# Side-chain replacements in a minibinder against a sigma-70 region 4 protein

The starting design was an 86-residue minibinder that laid two helices against an RNA polymerase sigma-70 region 4 domain-containing protein.

Target sequence: MSTYEEVKKHFLCECQSYTYYEQKIAELQRDEAIYPLKAELFLAHADYARRMNYVKDKLSQLDDTTRAMIEYRYIKGFSAEKTSNIVGYAREEIPRKINKNLKKVLTM

Starting binder sequence: MSIFSGLSEEELRELIKILNAAIPKYRELIDEQDEIAYEAGSGSPIAKVAFAIADKLEEVLEVLQALYREASRELDRKERERRRRQ

The predicted pose of the binder on its target:
Amino acid sequence: MSTYEEVKKHFLCECQSYTYYEQKIAELQRDEAIYPLKAELFLAHADYARRMNYVKDKLSQLDDTTRAMIEYRYIKGFSAEKTSNIVGYAREEIPRKINKNLKKVLTM
Amino acid sequence: MSIFSGLSEEELRELIKILNAAIPKYRELIDEQDEIAYEAGSGSPIAKVAFAIADKLEEVLEVLQALYREASRELDRKERERRRRQ
Repeated sequence: MSTYEEVKKHFLCECQSYTYYEQKIAELQRDEAIYPLKAELFLAHADYARRMNYVKDKLSQLDDTTRAMIEYRYIKGFSAEKTSNIVGYAREEIPRKINKNLKKVLTM
Repeated sequence: MSIFSGLSEEELRELIKILNAAIPKYRELIDEQDEIAYEAGSGSPIAKVAFAIADKLEEVLEVLQALYREASRELDRKERERRRRQ
């Protein structure tokens, strides 16, 4: 397994969890207002923020079409067919386009 | 009313870890079928079979994603409850 394939798997797993990280940060912000000196909350918040920023950083480097494909397929979790209908590409072309453009971003 | 309400925080973390490993594997299997369809041509009999297989894998993936979301919500509830009771 190549280094790119490992980085790709990691990035896409972070995309899958992105919405969960968003929800956790909102809840941690409320709890931090109640318990402002609790290091556990600060460390968890920082970790989720770091994970979300990694995803945002890589997505920002992609063209609009590839970014949308990843957002629908991985962040929103839509099926390959539903993603295809929204972005206007044949479903069998989507993995190739994602892989081609993501490789450029993740191997810089 | 979670089906996971009887699990501990540690059990929920382990379940989430299993789901995090499984979901990408199902996406890889689906992508493999879409690659077969691409190579065979989208209107070919081979492509139609590959899409049918991929669609069944999507049904499993949808279930795994729903379980992941529910386990994550329940873990969050237990973490908040623990923080209140310290």

The binder's first helix ran from target Cys13 and Gln16, past Arg73 and Tyr74, to the charged stretch between Arg91 and Arg96. Its second helix began beside target Arg91, passed Ala80 and Tyr20, and ended in salt bridges to Lys24, Glu27, Asp31 and Glu40. All structures and outcomes here were computed from predicted interfaces, not measured. Each candidate was built from, and compared with, the running best.

## Phe51Tyr + Gln65Asn

In the binder's second helix, Phe51 rested against target Arg91 and Glu92, while Gln65 grazed target Gly77. The candidate scored far below the starting design. It could not be placed reliably on the target, leaving unclear whether the added hydroxyl or the shorter amide was responsible.

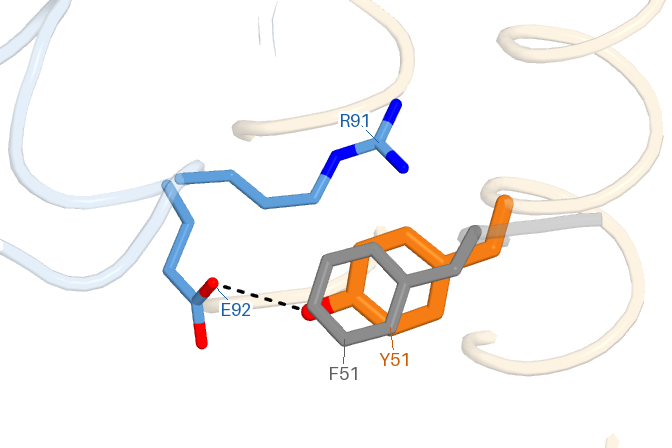
Phe51Tyr beside target Arg91 and Glu92, with the old side chain gray, the new one orange and target residues blue. Here and below, any dashes link polar atoms that lie close in one sampled model; the text goes by what most predictions agree on, which may be fewer bonds.

## Glu39Thr + Arg83Lys

Glu39, in the first helix, formed a salt bridge with target Arg96. Arg83, ending the second, bridged to target Asp31 and Glu40 and lay against Leu41. The pair was predicted to weaken binding greatly. Thr39 had no consistent partner, and Lys83 only brushed target Tyr35 and Leu41. Losing salt bridges at both ends of the interface was the likely cost, though the two shares could not be separated.

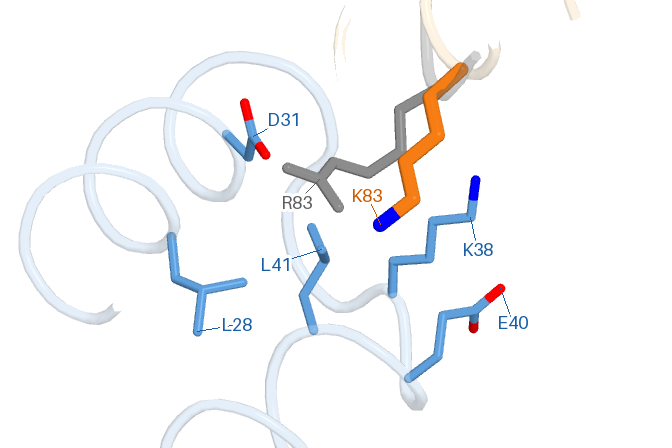
Arg83Lys with target Asp31, Glu40 and Leu41.

## Ile23Leu + Asp34Asn

In the first helix, Ile23 leaned on target Gln16, and Asp34 paired with target Arg91 while touching Glu92. The modelled interface deteriorated severely. No dependable binding arrangement emerged, so neither the altered branching nor the neutral amide could be singled out.

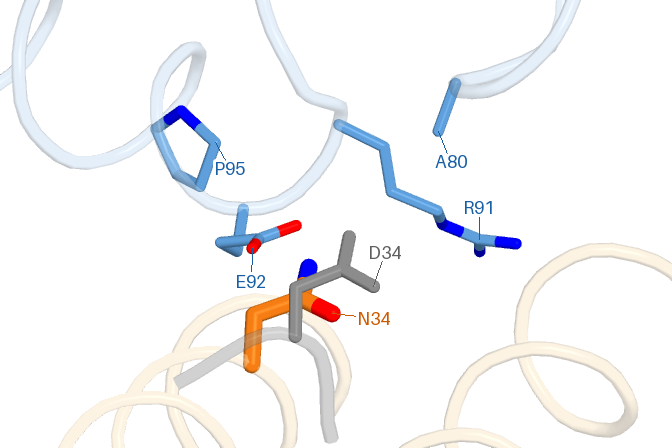
Asp34Asn with target Ala80, Arg91, Glu92 and Pro95.

## Asp34Tyr

This replacement put an aromatic ring in place of the binder carboxylate that paired with target Arg91 and touched Glu92. The candidate outperformed the starting design in silico and became the running best. Tyr34 lay against target Ala80, Arg91, Glu92 and Pro95, while binder Pro24 lost its packing against target Cys13. Covering alanine, proline and the aliphatic stems of the charged residues probably outweighed the lost salt bridge.

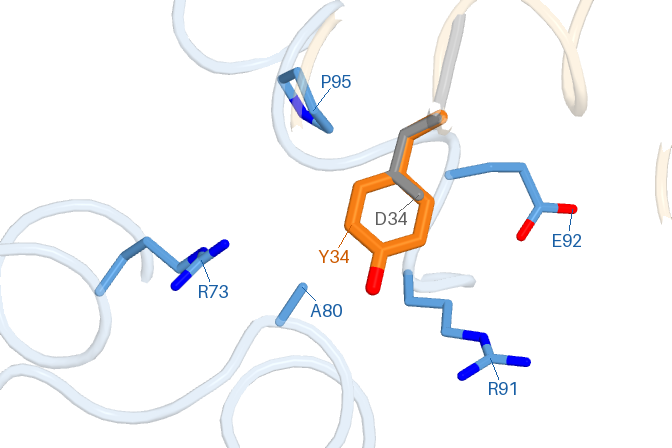
Asp34Tyr among target Ala80, Arg91, Glu92 and Pro95.

## Asp55Tyr + Gln65Asn

Asp55, in the second helix, formed a salt bridge with target Arg91 and sat near the like-charged Glu81. Gln65 lightly touched target Gly77. Together the replacements were predicted to destabilize the complex greatly, and the binder's position became uncertain. Removing Arg91's acidic partner may have mattered, but Gln65Asn, shared with the first candidate, was also a possible cause.

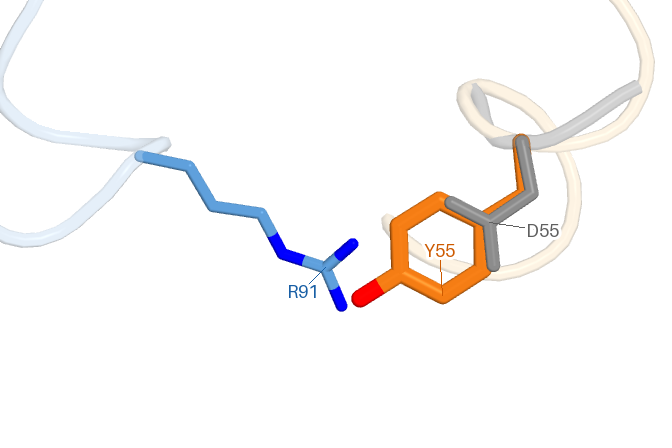
Asp55Tyr beside target Arg91, with the variant laid onto the earlier design's pose.

## Tyr38Gln + Glu79Gln

Tyr38, in the first helix, covered target Glu92, Glu93 and Arg96, and Glu79, in the second, paired with target Lys24. This candidate fell far below the running best in predicted score. It had no trustworthy placement. Glutamine lacks the ring's broad packing face, a plausible cause, although the removal of a charge was tested alongside it.

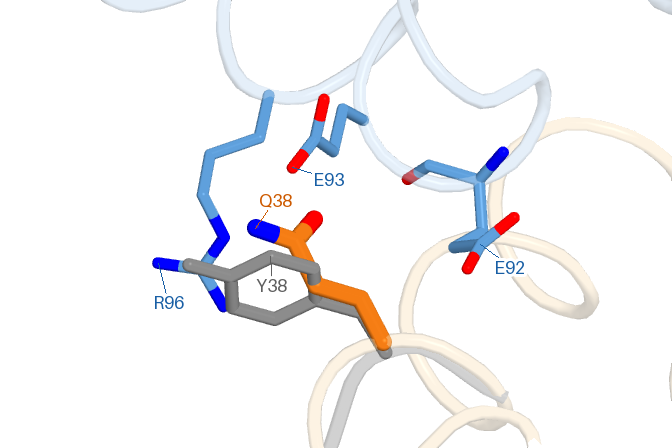
Tyr38Gln near target Glu92, Glu93 and Arg96, with the variant laid onto the earlier design's pose.

## Arg27Ala + Phe51Met

Arg27, in the first helix, hydrogen-bonded to the backbone of target Arg73, despite their like charges, and lay against Tyr74. Phe51 contacted target Arg91 and Glu92. The candidate underperformed by a wide margin in silico, and its docking was unresolved. Alanine cannot supply that side-chain hydrogen bond and methionine has no flat ring, so either loss could have contributed.

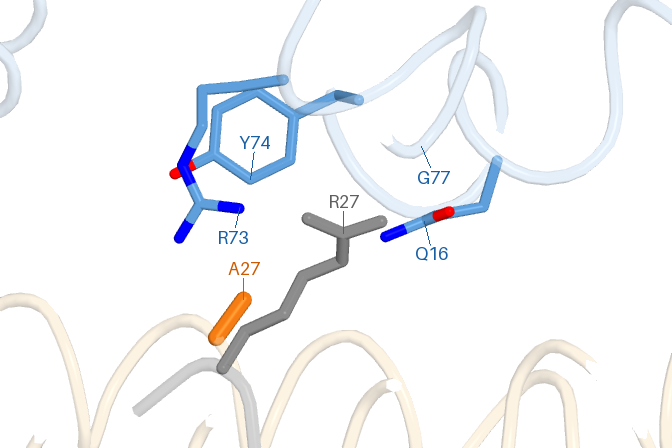
Arg27Ala with target Gln16, Arg73 and Tyr74.

## Glu28Asp + Tyr38Thr

Both replacements shortened first-helix side chains: Glu28 skimmed target Lys9, and Tyr38 covered target Glu92, Glu93 and Arg96. Binding was predicted to weaken sharply. Asp28 found no lasting contact, Thr38 only grazed Glu92, and binder Glu35 and Glu39 both lost their salt bridges to Arg96. This suggested that the ring helped organize the Arg96 region, though its removal was not tested alone.

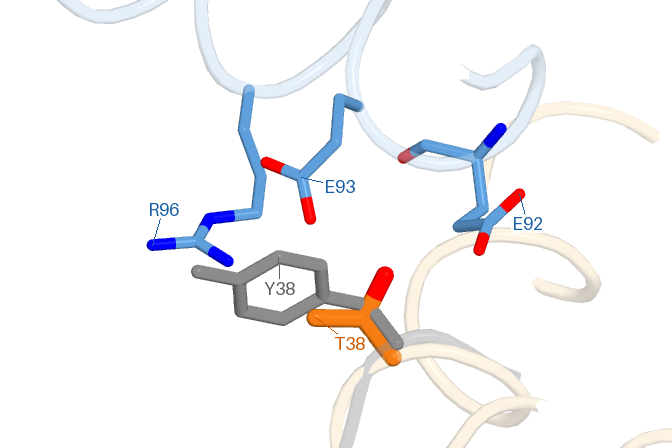
Tyr38Thr with target Glu92, Glu93 and Arg96.

## Ile23Ala + Ser72Val

Ile23 rested on target Gln16, and Ser72, in the second helix, on target Tyr20. The result was a large deterioration of the modelled interface, with no reliable fit to inspect. Alanine may have left a gap over Gln16, or β-branched valine may have suited the helix beside Tyr20 poorly.

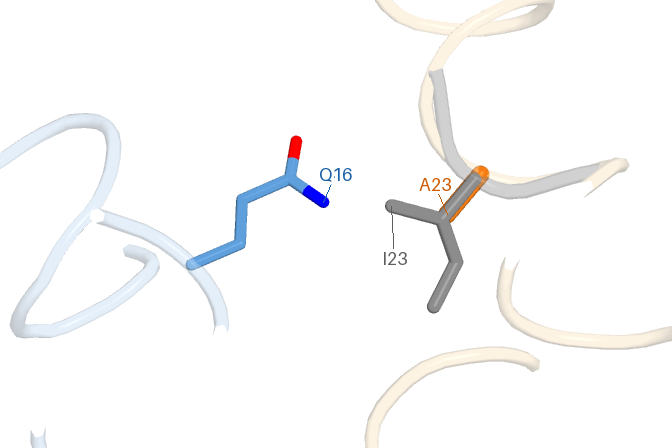
Ile23Ala beside target Gln16, with the variant laid onto the earlier design's pose.

## Arg27Lys

This single replacement kept the positive charge of the binder residue that touched target Tyr74 and hydrogen-bonded to the Arg73 backbone. It scored far below the running best, and the binder could not be positioned with confidence. Charge alone was evidently insufficient. Arginine's reach and flat guanidinium group, suited to both hydrogen bonding and packing against a ring, were probably what the site required.

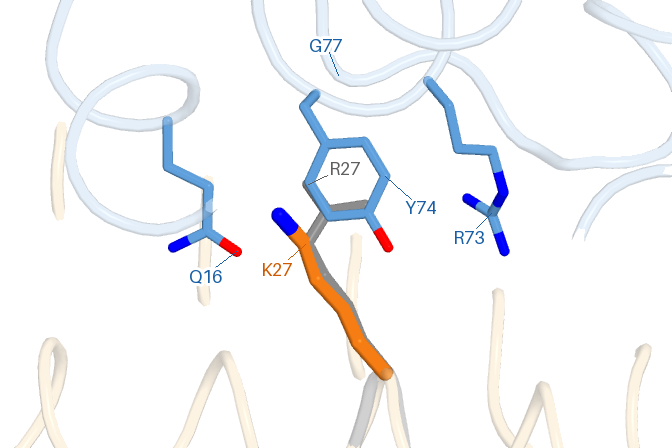
Arg27Lys near target Gln16, Arg73 and Tyr74, with the variant laid onto the earlier design's pose.

## Ser42Arg + Ser72Asn

Ser42, in the loop between the binder's helices, scarcely reached target Glu92, while Ser72 sat against target Tyr20. The pair was predicted to stabilize the complex and was carried forward. Arg42 formed a salt bridge with Glu92, although it also approached the like-charged Arg91, and Asn72 kept the Tyr20 contact. The new bridge was the most visible explanation, but neither replacement was isolated.

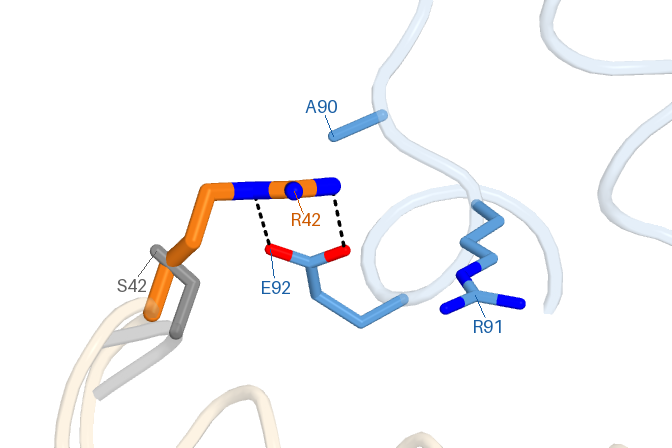
Ser42Arg with target Ala90, Arg91 and Glu92.

## Arg42Glu + Glu79Ile

Binder Arg42 paired with target Glu92 near Arg91, and binder Glu79 paired with target Lys24. The candidate underperformed the running best in silico. Glu42 made only marginal contact with Glu92, and Ile79 had no steady partner. Both salt bridges were gone, and placing an acid beside Glu92 was a likely contributor.

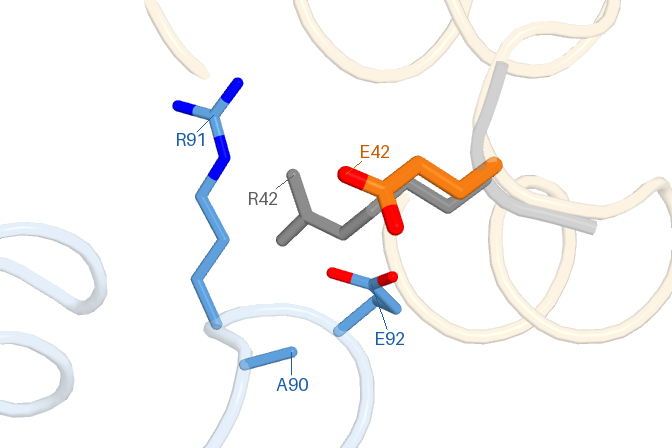
Arg42Glu with target Ala90, Arg91 and Glu92.

## Phe51Trp

This replacement enlarged the binder ring lying against target Arg91 and Glu92. It was predicted to weaken binding. Trp51 touched the same residues, and binder Arg42 no longer sat close to Arg91. These contacts did not explain the decline, although the larger indole may have fitted less well.

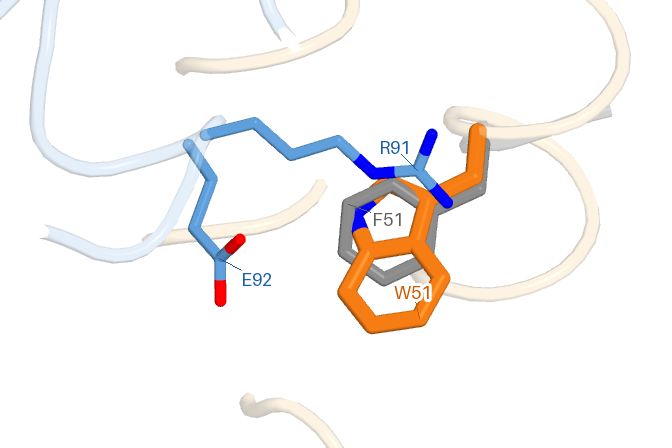
Phe51Trp against target Arg91 and Glu92.

## Pro24Tyr + Tyr68Phe

Pro24, in the first helix, made only glancing contact with target Cys13 and Gln16. Tyr68, in the second, hydrogen-bonded to target Ser17. The modelled interface improved, and this candidate became the running best. Tyr24 spread across target Lys9, Leu12 and Cys13, and binder Asn20 gained packing against Cys13 and backbone-mediated hydrogen bonds with Cys13 and Gln16. Phe68 merely brushed target Gln16 and Ser17, and binder Gln65 lost its packing against target Gly77. The ring's wider coverage, perhaps with a more regular helix once proline was gone, probably supplied the gain.

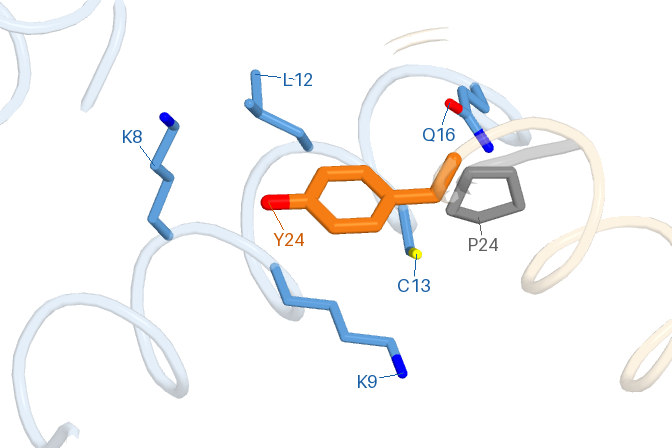
Pro24Tyr with target Lys9, Leu12, Cys13 and Gln16.

## Phe68Tyr

This reversal restored the hydroxyl to binder Phe68, which lightly touched target Gln16 and Ser17. The candidate scored about level with the running best, so Phe68 was kept. The hydrogen bond to Ser17 returned, while binder Glu39 lost its bridge to target Arg96. The tie pointed to Pro24Tyr as the source of the preceding gain.

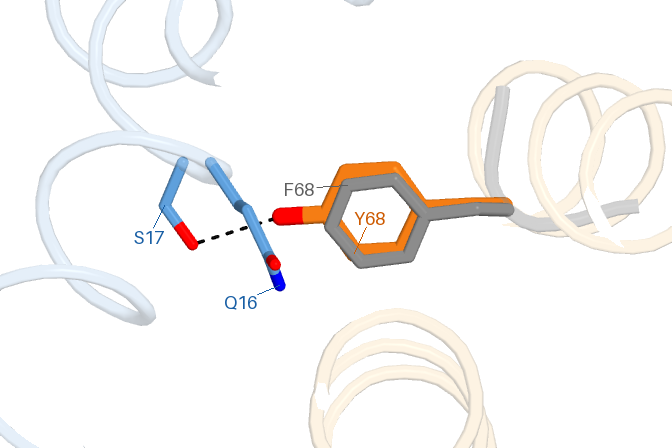
Phe68Tyr beside target Gln16 and Ser17.

## Glu79Trp

Binder Glu79 formed a salt bridge with target Lys24. With tryptophan there, predicted binding was essentially unchanged, and Glu79 was retained. Trp79 settled against target Leu28, so nonpolar contact apparently offset the lost bridge. This also hinted that Tyr38Gln and Arg42Glu had driven the earlier paired declines, although glutamine and isoleucine at binder position 79 might not have compensated in the same way.

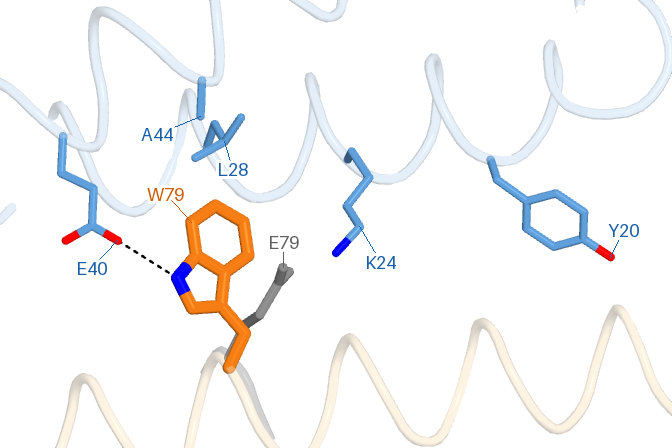
Glu79Trp with target Tyr20, Lys24 and Leu28.

## Tyr34Leu

Binder Tyr34 covered target Ala80, Arg91, Glu92 and Pro95. The leucine candidate performed comparably in silico, and Tyr34 stayed. Leu34 kept these contacts except Ala80, and binder Arg42 was no longer close to Arg91. The site therefore seemed to reward nonpolar bulk without requiring a ring.

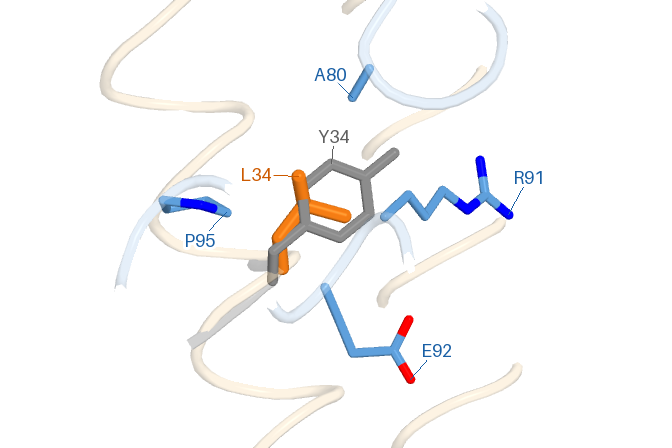
Tyr34Leu among target Ala80, Arg91, Glu92 and Pro95.

## The final design and the target's preferences

The best design carried Pro24Tyr + Asp34Tyr + Ser42Arg + Tyr68Phe + Ser72Asn. It scored far above the starting design, with a confidently predicted interface.

Final binder sequence: MSIFSGLSEEELRELIKILNAAIYKYRELIDEQYEIAYEAGRGSPIAKVAFAIADKLEEVLEVLQALFREANRELDRKERERRRRQ

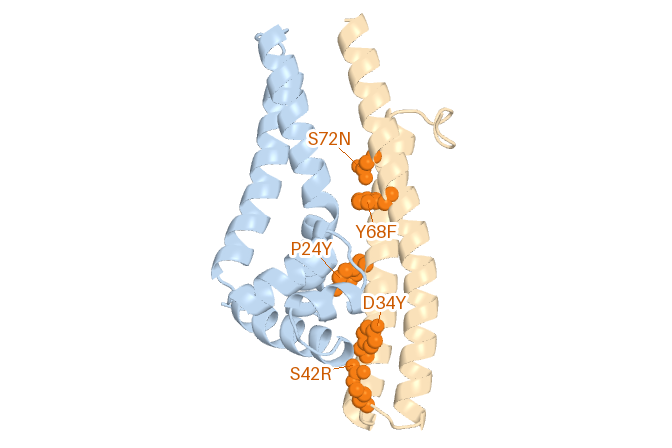
The whole final complex, with the target pale blue, the binder pale orange and the side chains that differ from the start as orange spheres.

The predictions favored nonpolar coverage of two target patches: tyrosine or leucine at binder position 34, over Arg91, Glu92 and Pro95, and tyrosine at position 24, over Lys9, Leu12 and Cys13. They also favored arginine at binder position 27, against target Arg73 and Tyr74, and phenylalanine at position 51, against Arg91 and Glu92.

Evidence from paired replacements was less certain. It supported Arg42 opposite target Glu92, with Asn72 against target Tyr20, and keeping binder Ile23, Tyr38, Asp55, Gln65 and Arg83, together with the acids facing target Arg96. The models were more permissive at binder position 68, which accepted phenylalanine or tyrosine, and position 79, which accepted glutamate or tryptophan.

The clearest changes to avoid, according to the predictions, were Arg27Lys and Phe51Trp, followed more tentatively by removing the ring at binder position 38 or placing an acid at position 42. Even chemically conservative replacements could be costly in the models when the original side chain already fitted its site.